The binder, a three-helix miniprotein of 63 residues, covered a surface of a bacterial BFN domain-containing protein formed by two strands, a neighboring helix and the loop after it. Small nonpolar side chains and tyrosines lay there among charged and polar groups.

Target sequence: MKRFSVNKISYCQSSKGYTIHLQEIGSANNFSILIGNSEAQSVALALEGVQTPRPTTHDIIIDILDSSDIKINRIEINNFENDVFFARILIKSYNFGIKSIDCKPSDAISIALKCNHPIFINDEVIYSIKKSQVMIDSDFNAISEYYKDTKSDTLQKKSNINRLTRALDNAVSKENYEVAAKIRDKIKLIKDA

Starting binder: NDEENADQNFALLIIFLQMFLESAGSEYDRERNKNILKAIIKLMKKMSPDEIKEVFEIVKEQL

Folding the sequences together gives this model.
């Protein structure tokens, strides 16, 4: 398993969403996760340490764990399937040992920030993320070849647009503006078809 | 001053301005908004006038 921390949050104007940049501690290795507005609000409050007059939902979760002598064992992004990130919080108690609690990546990240806890990602998941980025590049070339002769169904168009939107956000985040422009043009081509 | 800090400051200002402008004026919202406003002011001190103007245009379009 590799240890990651939140490097930054950025805005993507094309998707009107936010990108959380995770970076491996002690390495240049990084990944990005697209989140929506409501998820971004929770992460922003945690990042800036903005105090609220009443506990938030994440504060209540942490308080419930503390009051029950339950400790966070590990916070993970534990799966990446069909361009969807999965997260879990492993909790530990004398009474039950270790249990896994499924959650959204944004909730896991918010709790990790509030607790100053690293995010763990195993090598299998890292490989799946990297493979998806390579497949986007391959699909990008293949889409150029297929558009002259092939009708795409609506479900495949949505999947391709989602993948390309994430690739666009990543390219902008890494300041690869030439790549970003190419991806934006491909998204437009798919939408206009 | 770093490029990465500039990206984050830009995103955080959009998020906090949205939260501030969408609030309903409840007691909870008023107390939270005091702390959000402090964060907004701190962020704007780190940003150029052009960046701040761009953020306000983005937030305005989302209303």
């Amino acid at each position: 398993m590799k240890r990651f921390s939140v490097n930054k949050i950025s805005y993507c104007q094309s998707s009107k969403g936010y990108t959380i940049h995770l970076q491996e501690i002690g390495s240049a290795n990084n990944f990005s996760i697209l989140i929506g507005n409501s998820e971004a609000q929770s992460v922003a409050l945690a990042l800036e340490g903005v105090q609220t007059p009443r506990p938030t939902t994440h504060d209540i979760i942490i308080d419930i764990l503390d009051s029950s002598d339950i400790k966070i064992n590990r916070i993970e992004i534990n799966n990446f399937e069909n361009d969807v990130f999965f997260a879990r919080i492993l909790i530990k108690s004398y009474n039950f040992g270790i249990k896994s609690i499924d959650c959204k990546p944004s909730d896991a990240i918010s709790i990790a920030l509030k607790c100053n806890h690293p995010i763990f990602i195993n090598d299998e998941v890292i490989y799946s993320i990297k493979k998806s980025q390579v497949m986007i590049d391959s699909d990008f070339n293949a889409i150029s070849e297929y558009y002259k002769d092939t009708k795409s169904d609506t479900l495949q168009k949505k999947s391709n647009i989602n993948r390309l939107t994430r690739a666009l956000d990543n390219a902008v985040s890494k300041e690869n503006y030439e790549v970003a422009a190419k991806i934006r043009d491909k998204i437009k081509l798919i939408k206009d078809a | 001053n770093d490029e990465e800090n500039a990206d984050q400051n830009f995103a955080l200002l959009i998020i906090f301005l949205q939260m501030f402008l969408e609030s309903a004026g409840s007691e909870y919202d008023r107390e939270r908004n005091k702390n959000i406003l402090k964060a907004i002011i701190k962020l704007m001190k780190k940003m150029s006038p052009d960046e701040i103007k761009e953020v306000f245009e983005i937030v305005k379009e989302q209303l």

None of these designs was made or assayed; all structures and outcomes were computed. Each step edited the binder and was compared with the reference, the best design so far.

## Step 1: Positions 4 and 11

E4->D/A11->V altered helix 1, where E4 touched target K8 and A11 sat against target I9, S10, Y11 and Y18. Predicted binding was weaker, and the pair was dropped. V11 kept those neighbors, but the binder shifted, D4 had no steady contact, and binder D7 lost its salt bridge to target K8. The branched valine may have crowded the site.

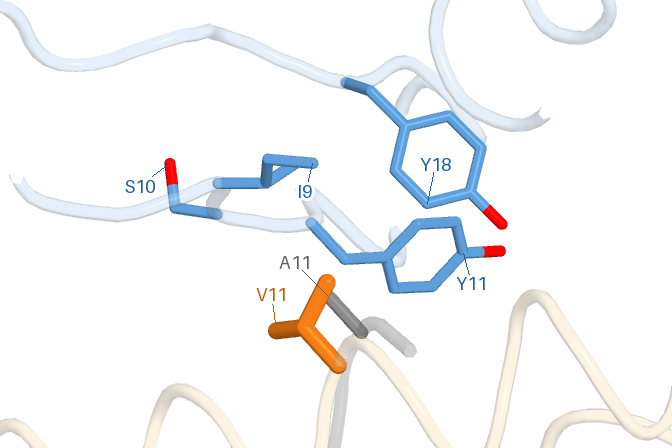
A11->V beside target I9, S10, Y11 and Y18, with the old side chain gray, the new one orange and target residues blue. Here and below, any dashes link polar atoms that lie close in one sampled model; only those that persist from model to model count as bonds in the text.

## Step 2: Positions 12 and 32

In L12->D/R32->Q, the leucine had rested on target I9, A44 and E48, while the helix 2 arginine only grazed target T52 and P53. The pair was expected to reduce affinity greatly and was discarded. No reliable binding arrangement emerged. Plausibly, aspartate removed nonpolar packing and placed a negative charge beside target E48.

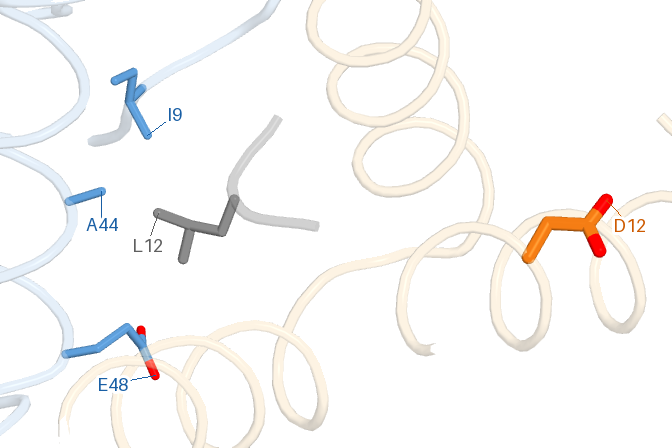
L12->D overlaid on the reference pose, near target I9, A44 and E48.

## Step 3: Positions 22 and 62

E22->K/Q62->M replaced a helix 1 glutamate that brushed target Q41 and a helix 3 glutamine hydrogen-bonded to target Y11. Predicted binding was essentially unchanged, so the reference stayed. K22 found no steady partner, and M62 lay against the tyrosine, perhaps making up for the lost bond.

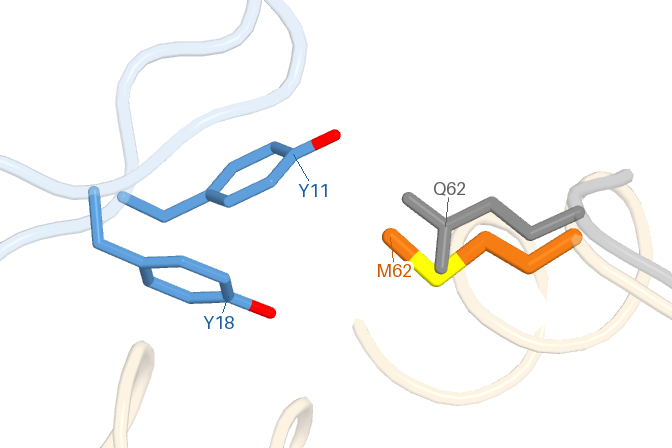
Q62->M with target Y11 and Y18.

## Step 4: Positions 31 and 35

E31->V/N35->L changed helix 2, where E31 leaned on target P53 and N35 hydrogen-bonded to the backbone of target Q51. This was computed to be unfavorable and was not kept. V31 still met the proline, but L35 only skimmed the loop, and binder Q62 lost its bond to target Y11. The added nonpolar surface apparently found little to cover.

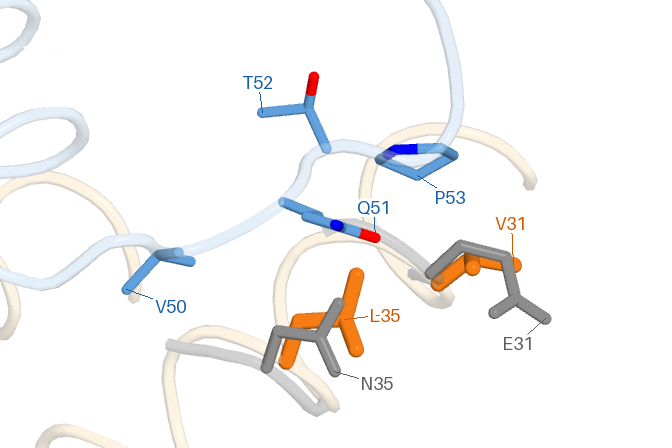
E31->V/N35->L along target V50, Q51, T52 and P53.

## Step 5: Positions 7 and 8

D7->E/Q8->T involved the helix 1 residues facing a target strand. D7 formed a salt bridge with target K8, and Q8 touched target K8 and I9, hydrogen-bonding to the latter's backbone. The edits were expected to enhance affinity, and this variant became the reference.

E7 preserved the salt bridge, while T8 bonded to target I9, now with a backbone-to-backbone hydrogen bond. Binder L12 traded target I9 for L47, and binder F10 and A11 left target Y11. A closer fit to the strand may explain the gain, though neither edit was tested alone.

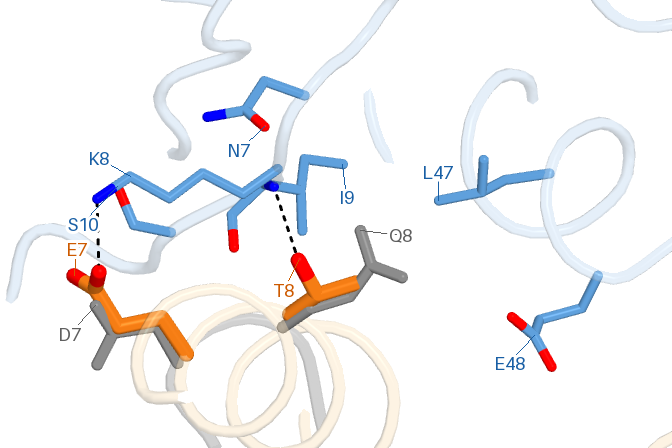
D7->E/Q8->T with target N7, K8, I9 and S10.

## Step 6: Positions 4 and 7

Before E4->S/E7->Y, E4 hydrogen-bonded to target N7 and touched target K8, with which E7 formed its salt bridge. Predicted binding was much weaker, and the variant was set aside. The binder adopted a different pose, with S4 still touching target K8 but Y7 against target F140, I143 and S144. Removing both negative charges probably loosened its hold on the lysine.

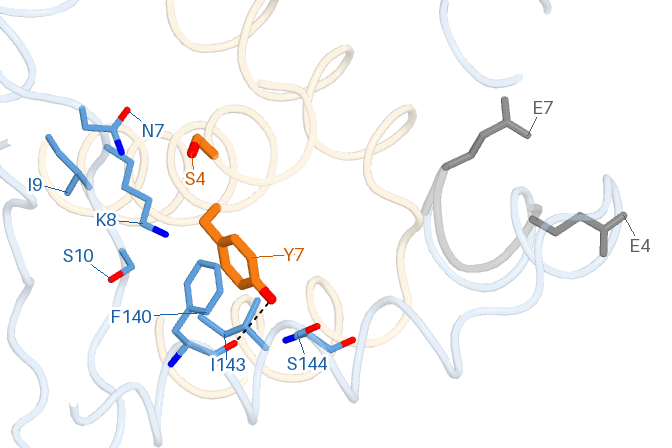
E4->S/E7->Y, with the old binder overlaid on the new pose, near target K8, F140, I143 and S144.

## Step 7: Positions 14 and 19

I14->F/M19->Q exchanged helix 1 residues that lay on target Y11 and on target Q41 and L45, respectively. The combination was computed to be strongly unfavorable and was rejected. The complex could not be modelled with confidence. Phenylalanine may have been too bulky, or glutamine too polar for the target's leucine.

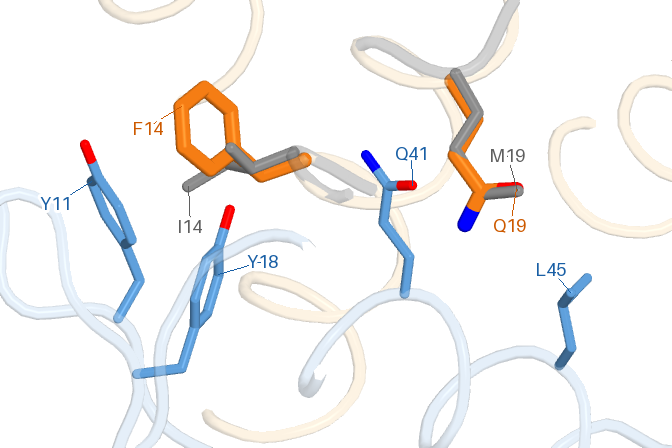
I14->F/M19->Q with target Y11, Y18, Q41 and L45.

## Step 8: Positions 28 and 31

Y28->F/E31->M edited a loop tyrosine resting on target P53 and R54, and the glutamate beside target P53. The result was expected to reduce affinity, leaving the reference in place. Both new residues kept these contacts, and binder R32 also reached the proline, so the contacts did not explain the loss.

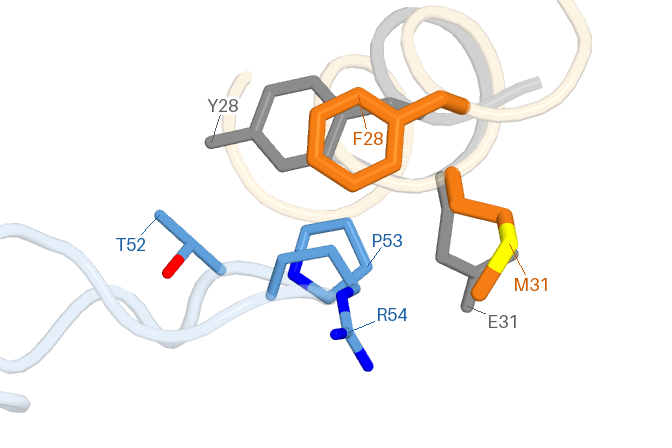
Y28->F/E31->M beside target T52, P53 and R54.

## Step 9: Positions 7 and 11

E7->W/A11->Y put aromatic rings in place of the salt bridge partner of target K8 and the alanine against target I9, S10 and Y18. Predicted binding was far weaker, and neither edit was retained. No dependable pose was found. Tryptophan could not supply the charge, and tyrosine likely overfilled the alanine's space.

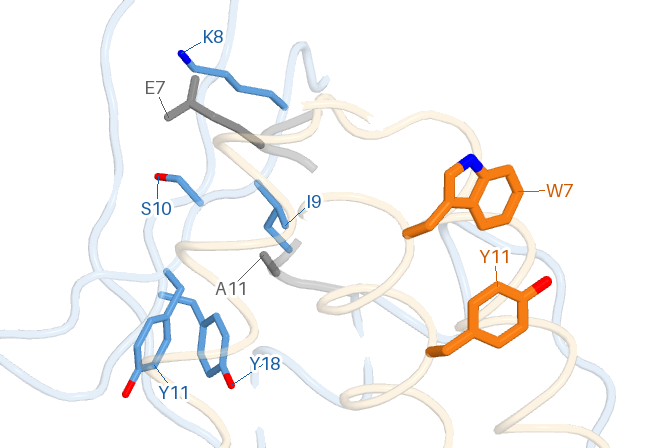
E7->W/A11->Y overlaid on the reference pose, near target K8, I9, S10 and Y18.

## Step 10: Positions 4 and 35

E4->D/N35->T shortened the glutamate touching target N7 and K8 and replaced the asparagine bonded to the backbone of target Q51. The pair was computed to be favorable and gave the new reference.

D4 kept the hydrogen bond to target N7 and added a salt bridge with target K8, whereas T35 only grazed the loop. Binder E22 bonded to target Q41 and binder R32 met target P53, while binder Y28 left the target loop and binder L12 left target L47. The new salt bridge was a plausible contributor. It had not formed in step 1, where E4->D came with V11 and the original residues 7 and 8.

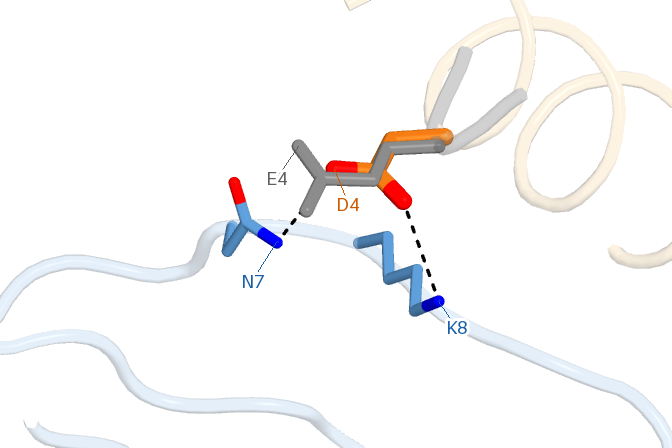
E4->D with target N7 and K8.

## Step 11: Positions 32 and 58

R32->F/I58->E replaced the arginine on target P53 and a helix 3 isoleucine on target Y11. The pair was computed to be roughly neutral and was not adopted. In a shifted pose, F32 covered target T52 and P53, while E58 hydrogen-bonded to target Y11 and Q13 and formed a salt bridge with target K16. The cost of stripping water from these polar groups may have offset the new bonds.

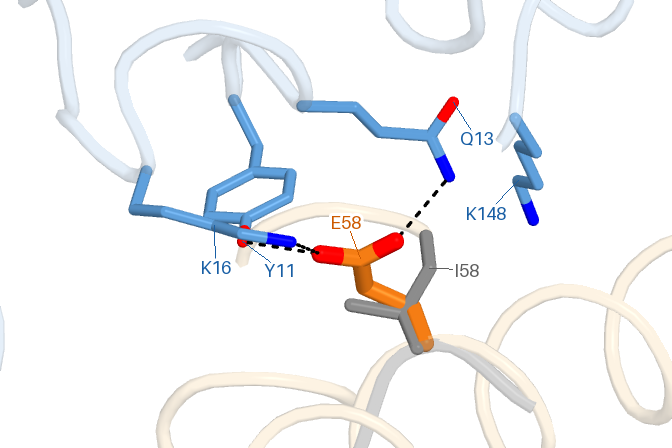
I58->E, with the old binder overlaid on the new pose, near target Y11, Q13 and K16.

## Step 12: Positions 19 and 43

With M19->I/L43->F, the residues replaced were the methionine on target Q41 and L45 and a helix 2 leucine just reaching target E48. Predicted binding fell, so the reference stood. I19 kept the same partners, F43 pressed against target E48, and binder K42 formed a salt bridge to that glutamate. These contacts offered no clear explanation.

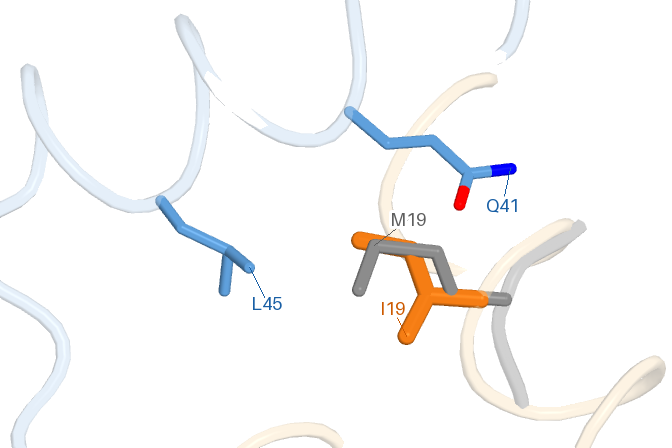
M19->I against target Q41 and L45.

## Step 13: Positions 4 and 16

D4->N/F16->K changed the aspartate bound to target N7 and K8 and the helix 1 ring seated on target A44, L45, E48 and V50. A large reduction in affinity was expected, and the variant was abandoned. Its placement on the target was uncertain. Losing the salt bridge and putting a charge on a mostly nonpolar patch could each have contributed.

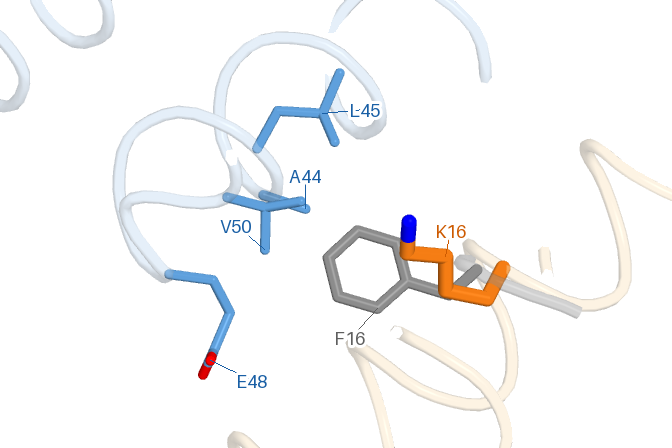
F16->K with target A44, L45, E48 and V50.

## Step 14: Positions 58 and 62

I58->V/Q62->S trimmed the helix 3 residues that touched and hydrogen-bonded to target Y11, respectively. Predicted binding hardly moved, and the reference was retained. V58 still reached the ring, while S62 made no lasting contact. As in step 3, the glutamine's bond seemed dispensable.

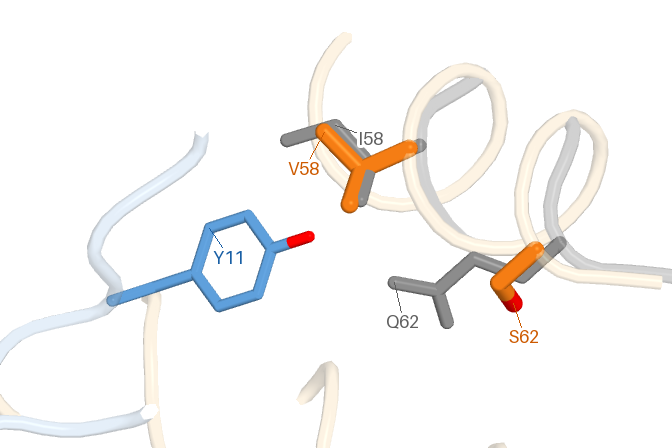
I58->V/Q62->S beside target Y11.

## Step 15: Positions 16 and 58

F16->Y/I58->L added a hydroxyl to the ring on target A44, L45, E48 and V50 and reshaped the side chain on target Y11. This was computed to be unfavorable and was not carried forward. Y16 hydrogen-bonded to the backbone of target A44 and still touched E48, but lost L45 and V50. L58 kept its contact, and binder Y28 returned to target P53 and R54. Lost nonpolar packing probably outweighed the new bond.

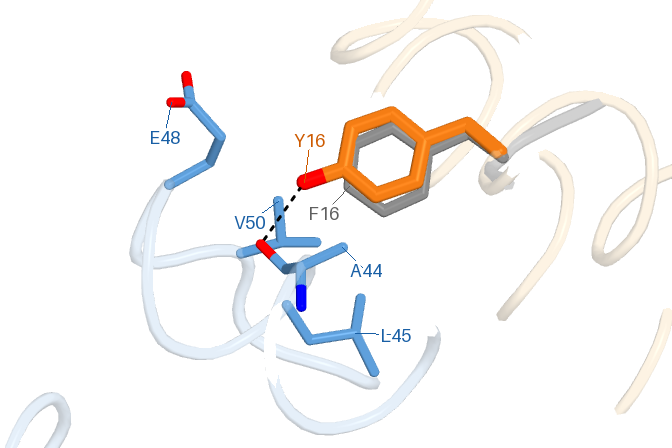
F16->Y with target A44, L45, E48 and V50.

## What the target wants

The best design came from step 10. It carried E4->D/D7->E/Q8->T/N35->T, had a confidently modelled interface and was predicted to bind more strongly than the start.

Final binder: NDEDNAETNFALLIIFLQMFLESAGSEYDRERNKTILKAIIKLMKKMSPDEIKEVFEIVKEQL

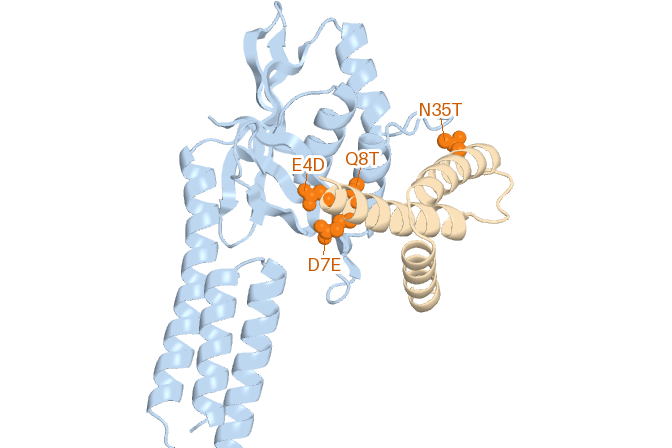
The final complex, with the target pale blue, the binder pale orange and side chains differing from the start as orange spheres.

Since edits came in pairs, preferences at single positions remain inferences. The predictions favored an interface carried by binder helix 1, with acidic D4 and E7 around target K8, T8 bonded to the backbone of target I9, and a small A11 against the strands. Nonpolar L12, I15, F16 and M19 covered the target helix, and I14 rested on target Y11, although I15 was never varied. Binder positions 22, 32, 58 and 62 appeared more tolerant.

The predictions argued against removing the acids near target K8, enlarging binder residues 11 or 14, putting charged or polar groups at 12, 16 or 19, and making 31 nonpolar. Extra contacts alone did not ensure stronger predicted binding.